# Designing a minibinder against thioredoxin-like protein 4A

The target was thioredoxin-like protein 4A from *Chytriomyces confervae*.

Target sequence: MNMPIQLHSGTQVDDAILGEQDKLVIVRFGHGSNSSCIRTDELLCSISEAVAGIATIYLVDTLEVPDFNKMYELKESCALMFFYRNKEISIDVGGTGLYRMIDWSCVERQDMAELVESVHRVARKGRSSVATSVVFKLL

Starting binder: ESLINPDIEERAREAVEKAREAGSAILPYLNALVEELASESPELAEWLEGDGANEVYQLAYRIDKLLQQ

All structures and binding outcomes here were computed, with no experimental measurement behind them.

## The surface around target Leu18 and Met71

Round 1 made the edit Y57K in the binder's third helix. Tyr57 had rested against target Leu18 and Arg85 and hydrogen-bonded to the Leu18 backbone. Y57K was expected to weaken binding greatly and was dropped. The variant could not be placed reliably, so lost ring packing was only a possible cause in this background.

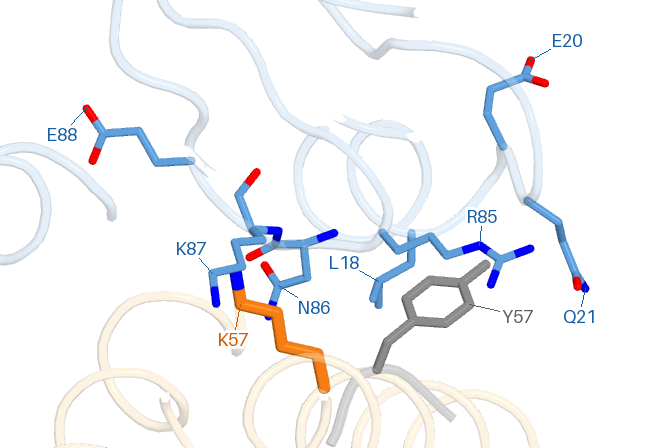
Y57K overlaid on the earlier pose near target Leu18 and Arg85, with the old side chain gray, the new one orange and target residues blue. Each close-up shows one of several predicted models, with close polar atoms joined by dashes; the text follows the consensus of the predictions, so the two can differ.

Round 2 tried S24I/L27P. Binder Ser24, in a loop, had grazed target Asp67. Leu27, in the second helix, had packed against target Asp14, Ile17, Leu18 and Phe68, with a backbone hydrogen bond to Asp14. When the pair was applied, predicted binding fell sharply, and the starting design stayed. No dependable pose emerged. Proline lacks a backbone amide hydrogen and may have broken the Asp14 bond, though neither edit was tested alone.

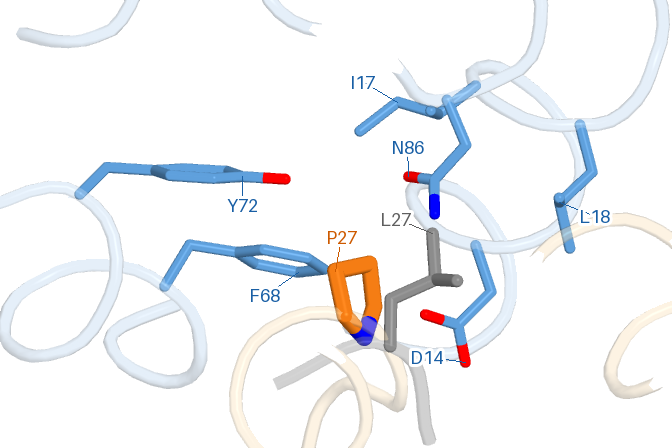
L27P overlaid on the earlier pose beside target Asp14, Ile17, Leu18 and Phe68.

Round 3 introduced A32K in the second helix, where Ala32 had made no lasting target contact. Predicted binding surpassed that of the starting design, and this variant became the working design. Lys32 found no steady partner either, but binder Ile26 shifted its packing from target Asp14 to Leu18, and binder Asn54 gained hydrogen bonds to target Gln21 and Asn86. The benefit may therefore have been indirect.

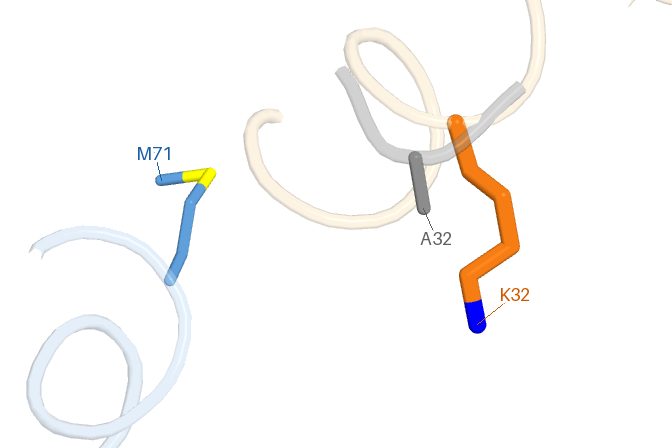
A32K beside target Met71.

## Backbone bonds to target Lys87, Asp67 and Asp14

Round 4 combined E49D/L66E in the third helix. Binder Glu49 had formed a backbone hydrogen bond to target Lys87, while Leu66 had no steady contact. Once both edits were made, the modelled interaction was strengthened, and both were carried forward. Asp49 kept the bond and Glu66 stayed clear of the target, so the contacts did not explain the gain.

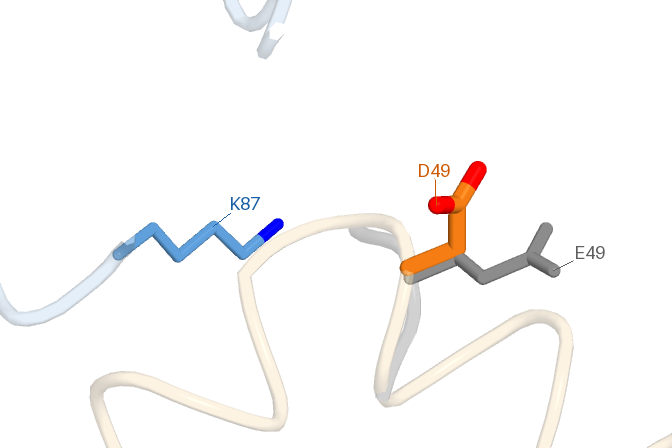
E49D beside target Lys87.

Round 5 tried A25W/Y61N. The binder's loop residue Ala25 had nestled against target Gly10, Asp67 and Phe68, with a backbone hydrogen bond to Asp67. Binder Tyr61, in the third helix, had touched target Asp15, Leu18 and Gly19 and hydrogen-bonded to Asp15. The pair was expected to weaken binding severely and was discarded. Its pose was uncertain, but tryptophan may have been too bulky for a site that held a methyl group.

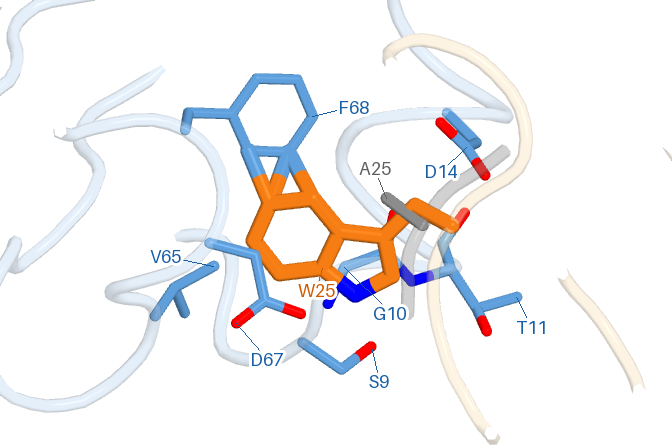
A25W among target Gly10, Asp67 and Phe68.

Round 6 tested D49G, at the residue whose backbone bonded to target Lys87. With this edit, binding was predicted to persist about unchanged, and Asp49 stayed. Glycine made the same bond, suggesting that this contact needed no side chain.

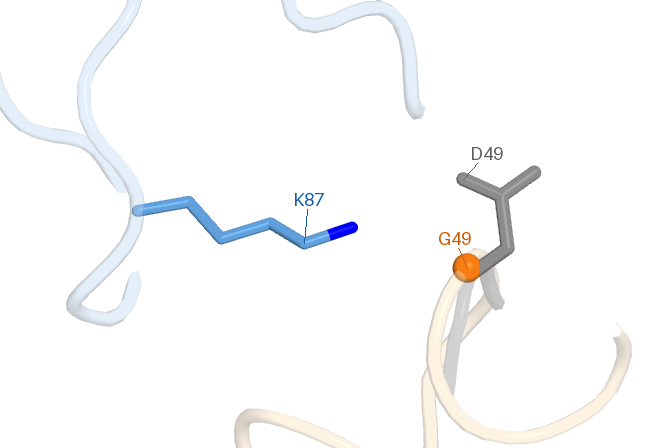
D49G beside target Lys87.

Round 7 made I26E in the second helix. Ile26 had leaned on target Leu18 and bonded through its backbone to Asp14. Predicted binding trailed far behind that of the working design, which kept Ile26. Glu26 preserved both contacts but pressed a negative charge against target Asp14, making repulsion the likely cost.

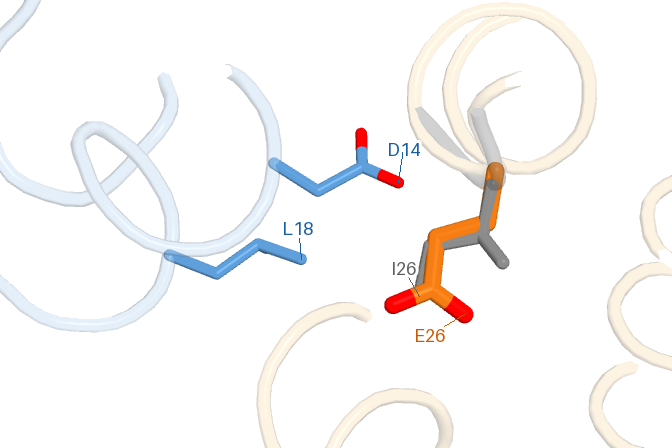
I26E beside target Asp14 and Leu18.

## The target loop from Arg85 to Lys87

Round 8 tried N54S in the third helix. Asn54 had hydrogen-bonded to target Gln21 and Asn86 and lain against Arg85. Once the edit was made, the computed interaction was undermined, so Asn54 stayed. Ser54 only brushed target Arg85 and Asn86, probably being too short to make the old bonds. A new bond from binder Gln58 to target Asn86 apparently did not compensate.

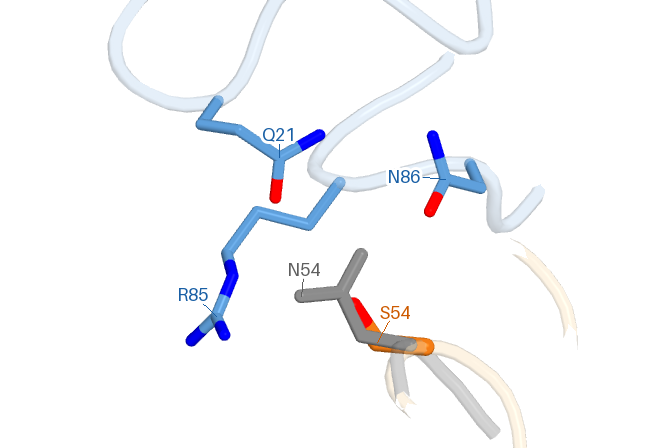
N54S near target Gln21, Arg85 and Asn86.

Round 9 applied D49E, restoring glutamate where Asp49 had bonded to target Lys87. The edit was expected to leave binding much as it was and was not adopted. Glu49 made only glancing contact with Lys87. Since this undid half of round 4 at no clear cost, L66E may have supplied that earlier gain.

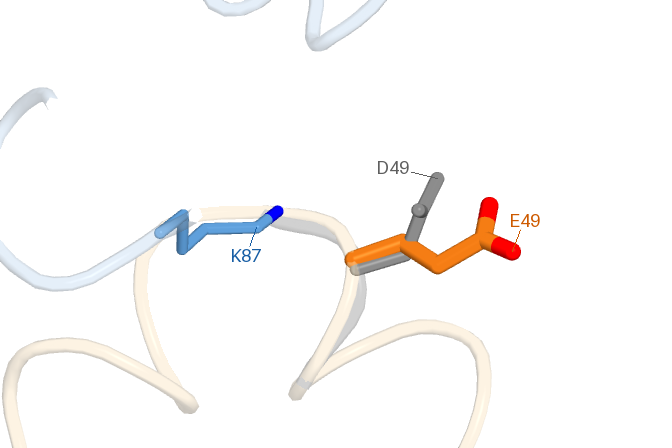
D49E beside target Lys87.

Round 10 revisited Y57K, with Tyr57 now lying against target Leu18 and Asn86. When the edit was applied, binding was predicted to strengthen, and Lys57 joined the working design. It packed against target Asn86 and hydrogen-bonded to its backbone, a plausible role for a long, flexible donor. Unlike in round 1, the tyrosine had no bond to the Leu18 backbone, so replacing it perhaps cost less.

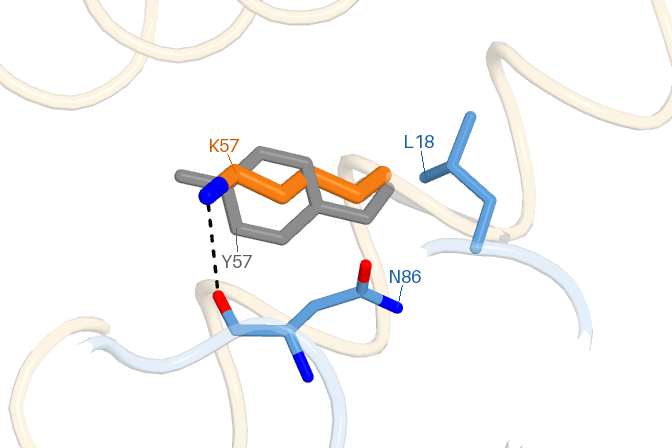
Y57K near target Leu18 and Asn86.

## The flanks at target Gly10, Gln21 and Lys87

Round 11 made A25E, where Ala25 still fitted against target Gly10, Asp67 and Phe68. Computed binding fell far short of the working design's, and the edit was dropped. No trustworthy pose was available. Glutamate could have repelled target Asp67, but limited room would fit both this result and the tryptophan variant.

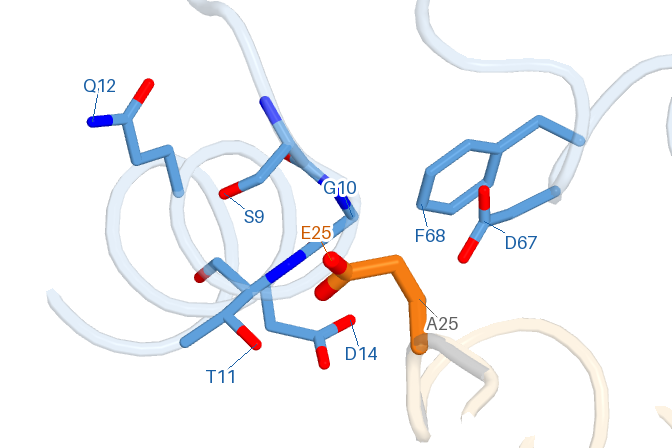
A25E overlaid on the earlier pose near target Gly10, Asp14, Asp67 and Phe68.

Round 12 paired N54W/Q58N. Binder Asn54 had bridged target Gln21 and Asn86 while touching Arg85. Binder Gln58 had bonded to the target's Leu18 backbone and rested on Gln21. Once the edits were made, the predicted interaction was badly undermined, and neither was kept. Trp54 retained only the Arg85 packing, Asn58 scarcely reached its partners, and binder Leu27 stopped packing against target Asp14. Lost hydrogen bonds probably mattered, though the two edits' effects could not be separated.

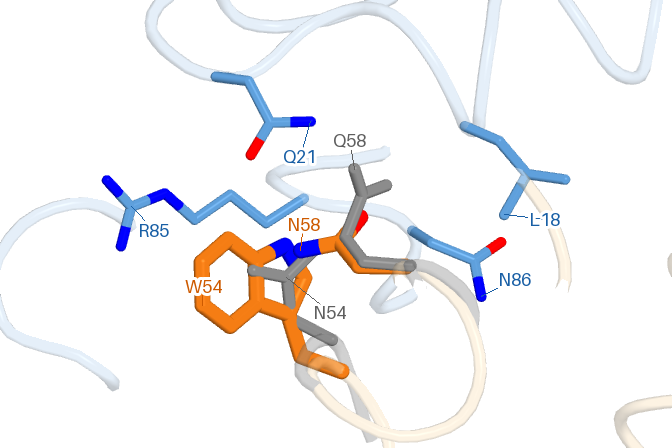
N54W/Q58N near target Leu18, Gln21, Arg85 and Asn86.

Round 13 repeated D49E, now alongside binder Lys57, with Asp49 still bonded to target Lys87. The edit was expected to weaken binding greatly, so Asp49 remained. The pose shifted, Glu49 had no steady target contact, and binder Leu27 lost its packing against target Asp14. The contrast with round 9 suggested that tolerance for glutamate depended on binder residue 57.

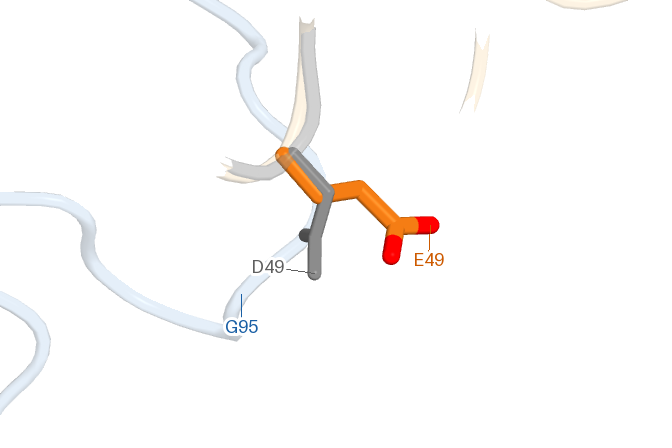
D49E near target Gly95, with the old binder overlaid on the new pose.

## The hydrophobic patch at target Ile17, Leu18 and Phe68

Round 14 tried L27F. Leu27 had sat among target Asp14, Ile17, Leu18 and Phe68. With phenylalanine there, modelled binding persisted roughly unchanged, and leucine stayed. Phe27 kept the backbone bond to Asp14 and the hydrophobic contacts, trading packing against Asp14 for target Phe83 and Asn86. The site seemed to accept a larger nonpolar group without rewarding it.

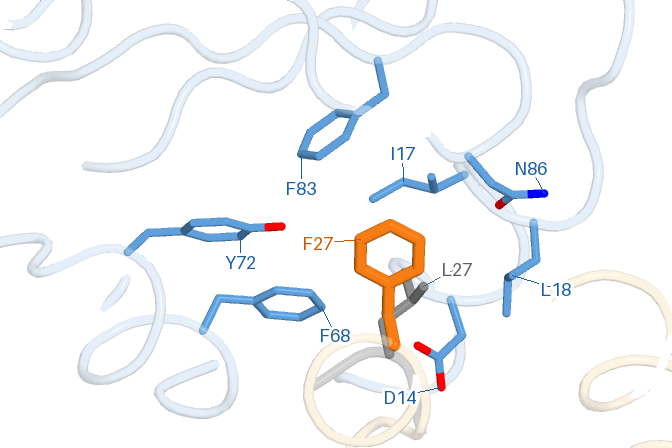
L27F among target Ile17, Leu18, Phe68, Phe83 and Asn86.

Round 15 tested Y61N alone. Tyr61 had hydrogen-bonded to target Asp15 and touched Leu18. Predicted binding resembled that of the working design, which kept Tyr61. Asn61 still touched Leu18 but lacked the Asp15 bond, and binder Gln58 lost its packing against target Gln21. Those contacts appeared dispensable, pointing to A25W as the main liability in round 5, although the background had changed.

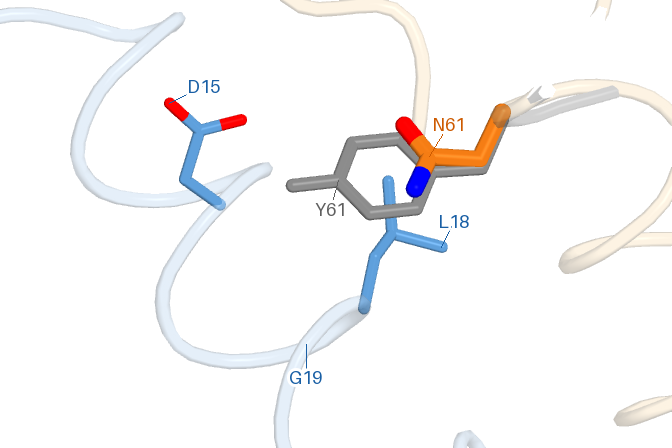
Y61N near target Asp15, Leu18 and Gly19.

Round 16 made L27H, again replacing the leucine that lay against target Asp14, Ile17, Leu18 and Phe68. Once the edit was made, the predicted interaction was weakened, and Leu27 was retained. His27 kept the backbone bond and added a hydrogen bond to target Tyr72, but stopped packing against Asp14 and Phe68. Leucine and phenylalanine both reached Phe68, so nonpolar contact there was probably worth more than the new bond.

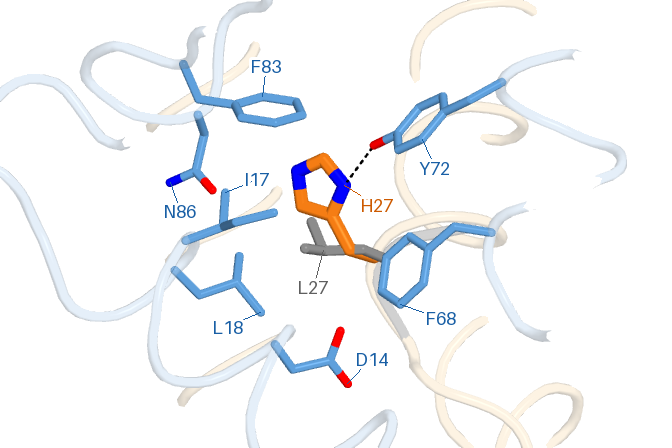
L27H among target Asp14, Ile17, Leu18, Phe68 and Tyr72.

## The whole interface

The best design carried A32K/E49D/Y57K/L66E and was predicted to bind far better than the start, with a confidently modelled interface.

Final binder: ESLINPDIEERAREAVEKAREAGSAILPYLNKLVEELASESPELAEWLDGDGANEVKQLAYRIDKELQQ

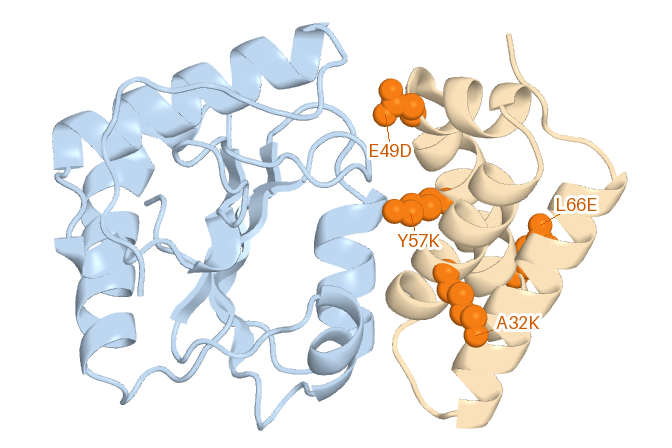
The final complex, with the target pale blue, the binder pale orange and the side chains changed from the start as orange spheres.

The predictions favored a small binder residue at 25, against target Gly10, Asp67 and Phe68, followed by nonpolar side chains at 26 and 27, whose backbones bonded to target Asp14. Leucine or phenylalanine at 27 covered target Ile17, Leu18 and Phe68. In the third helix they favored hydrogen bonders with enough reach: Asn54 to target Gln21 and Asn86, Lys57 to the Asn86 backbone and possibly Gln58 to the Leu18 backbone. Binder Lys32, which ended up against target Met71, was also favored, while position 61 tolerated asparagine.

They disfavored bulk or negative charge at binder position 25, an acid at 26, histidine and probably proline at 27, and loss of the bonds from 54. Position 49 bonded through its backbone, yet glutamate there was unfavorable alongside Lys57, and Lys57 itself was favored only after the earlier edits were in place.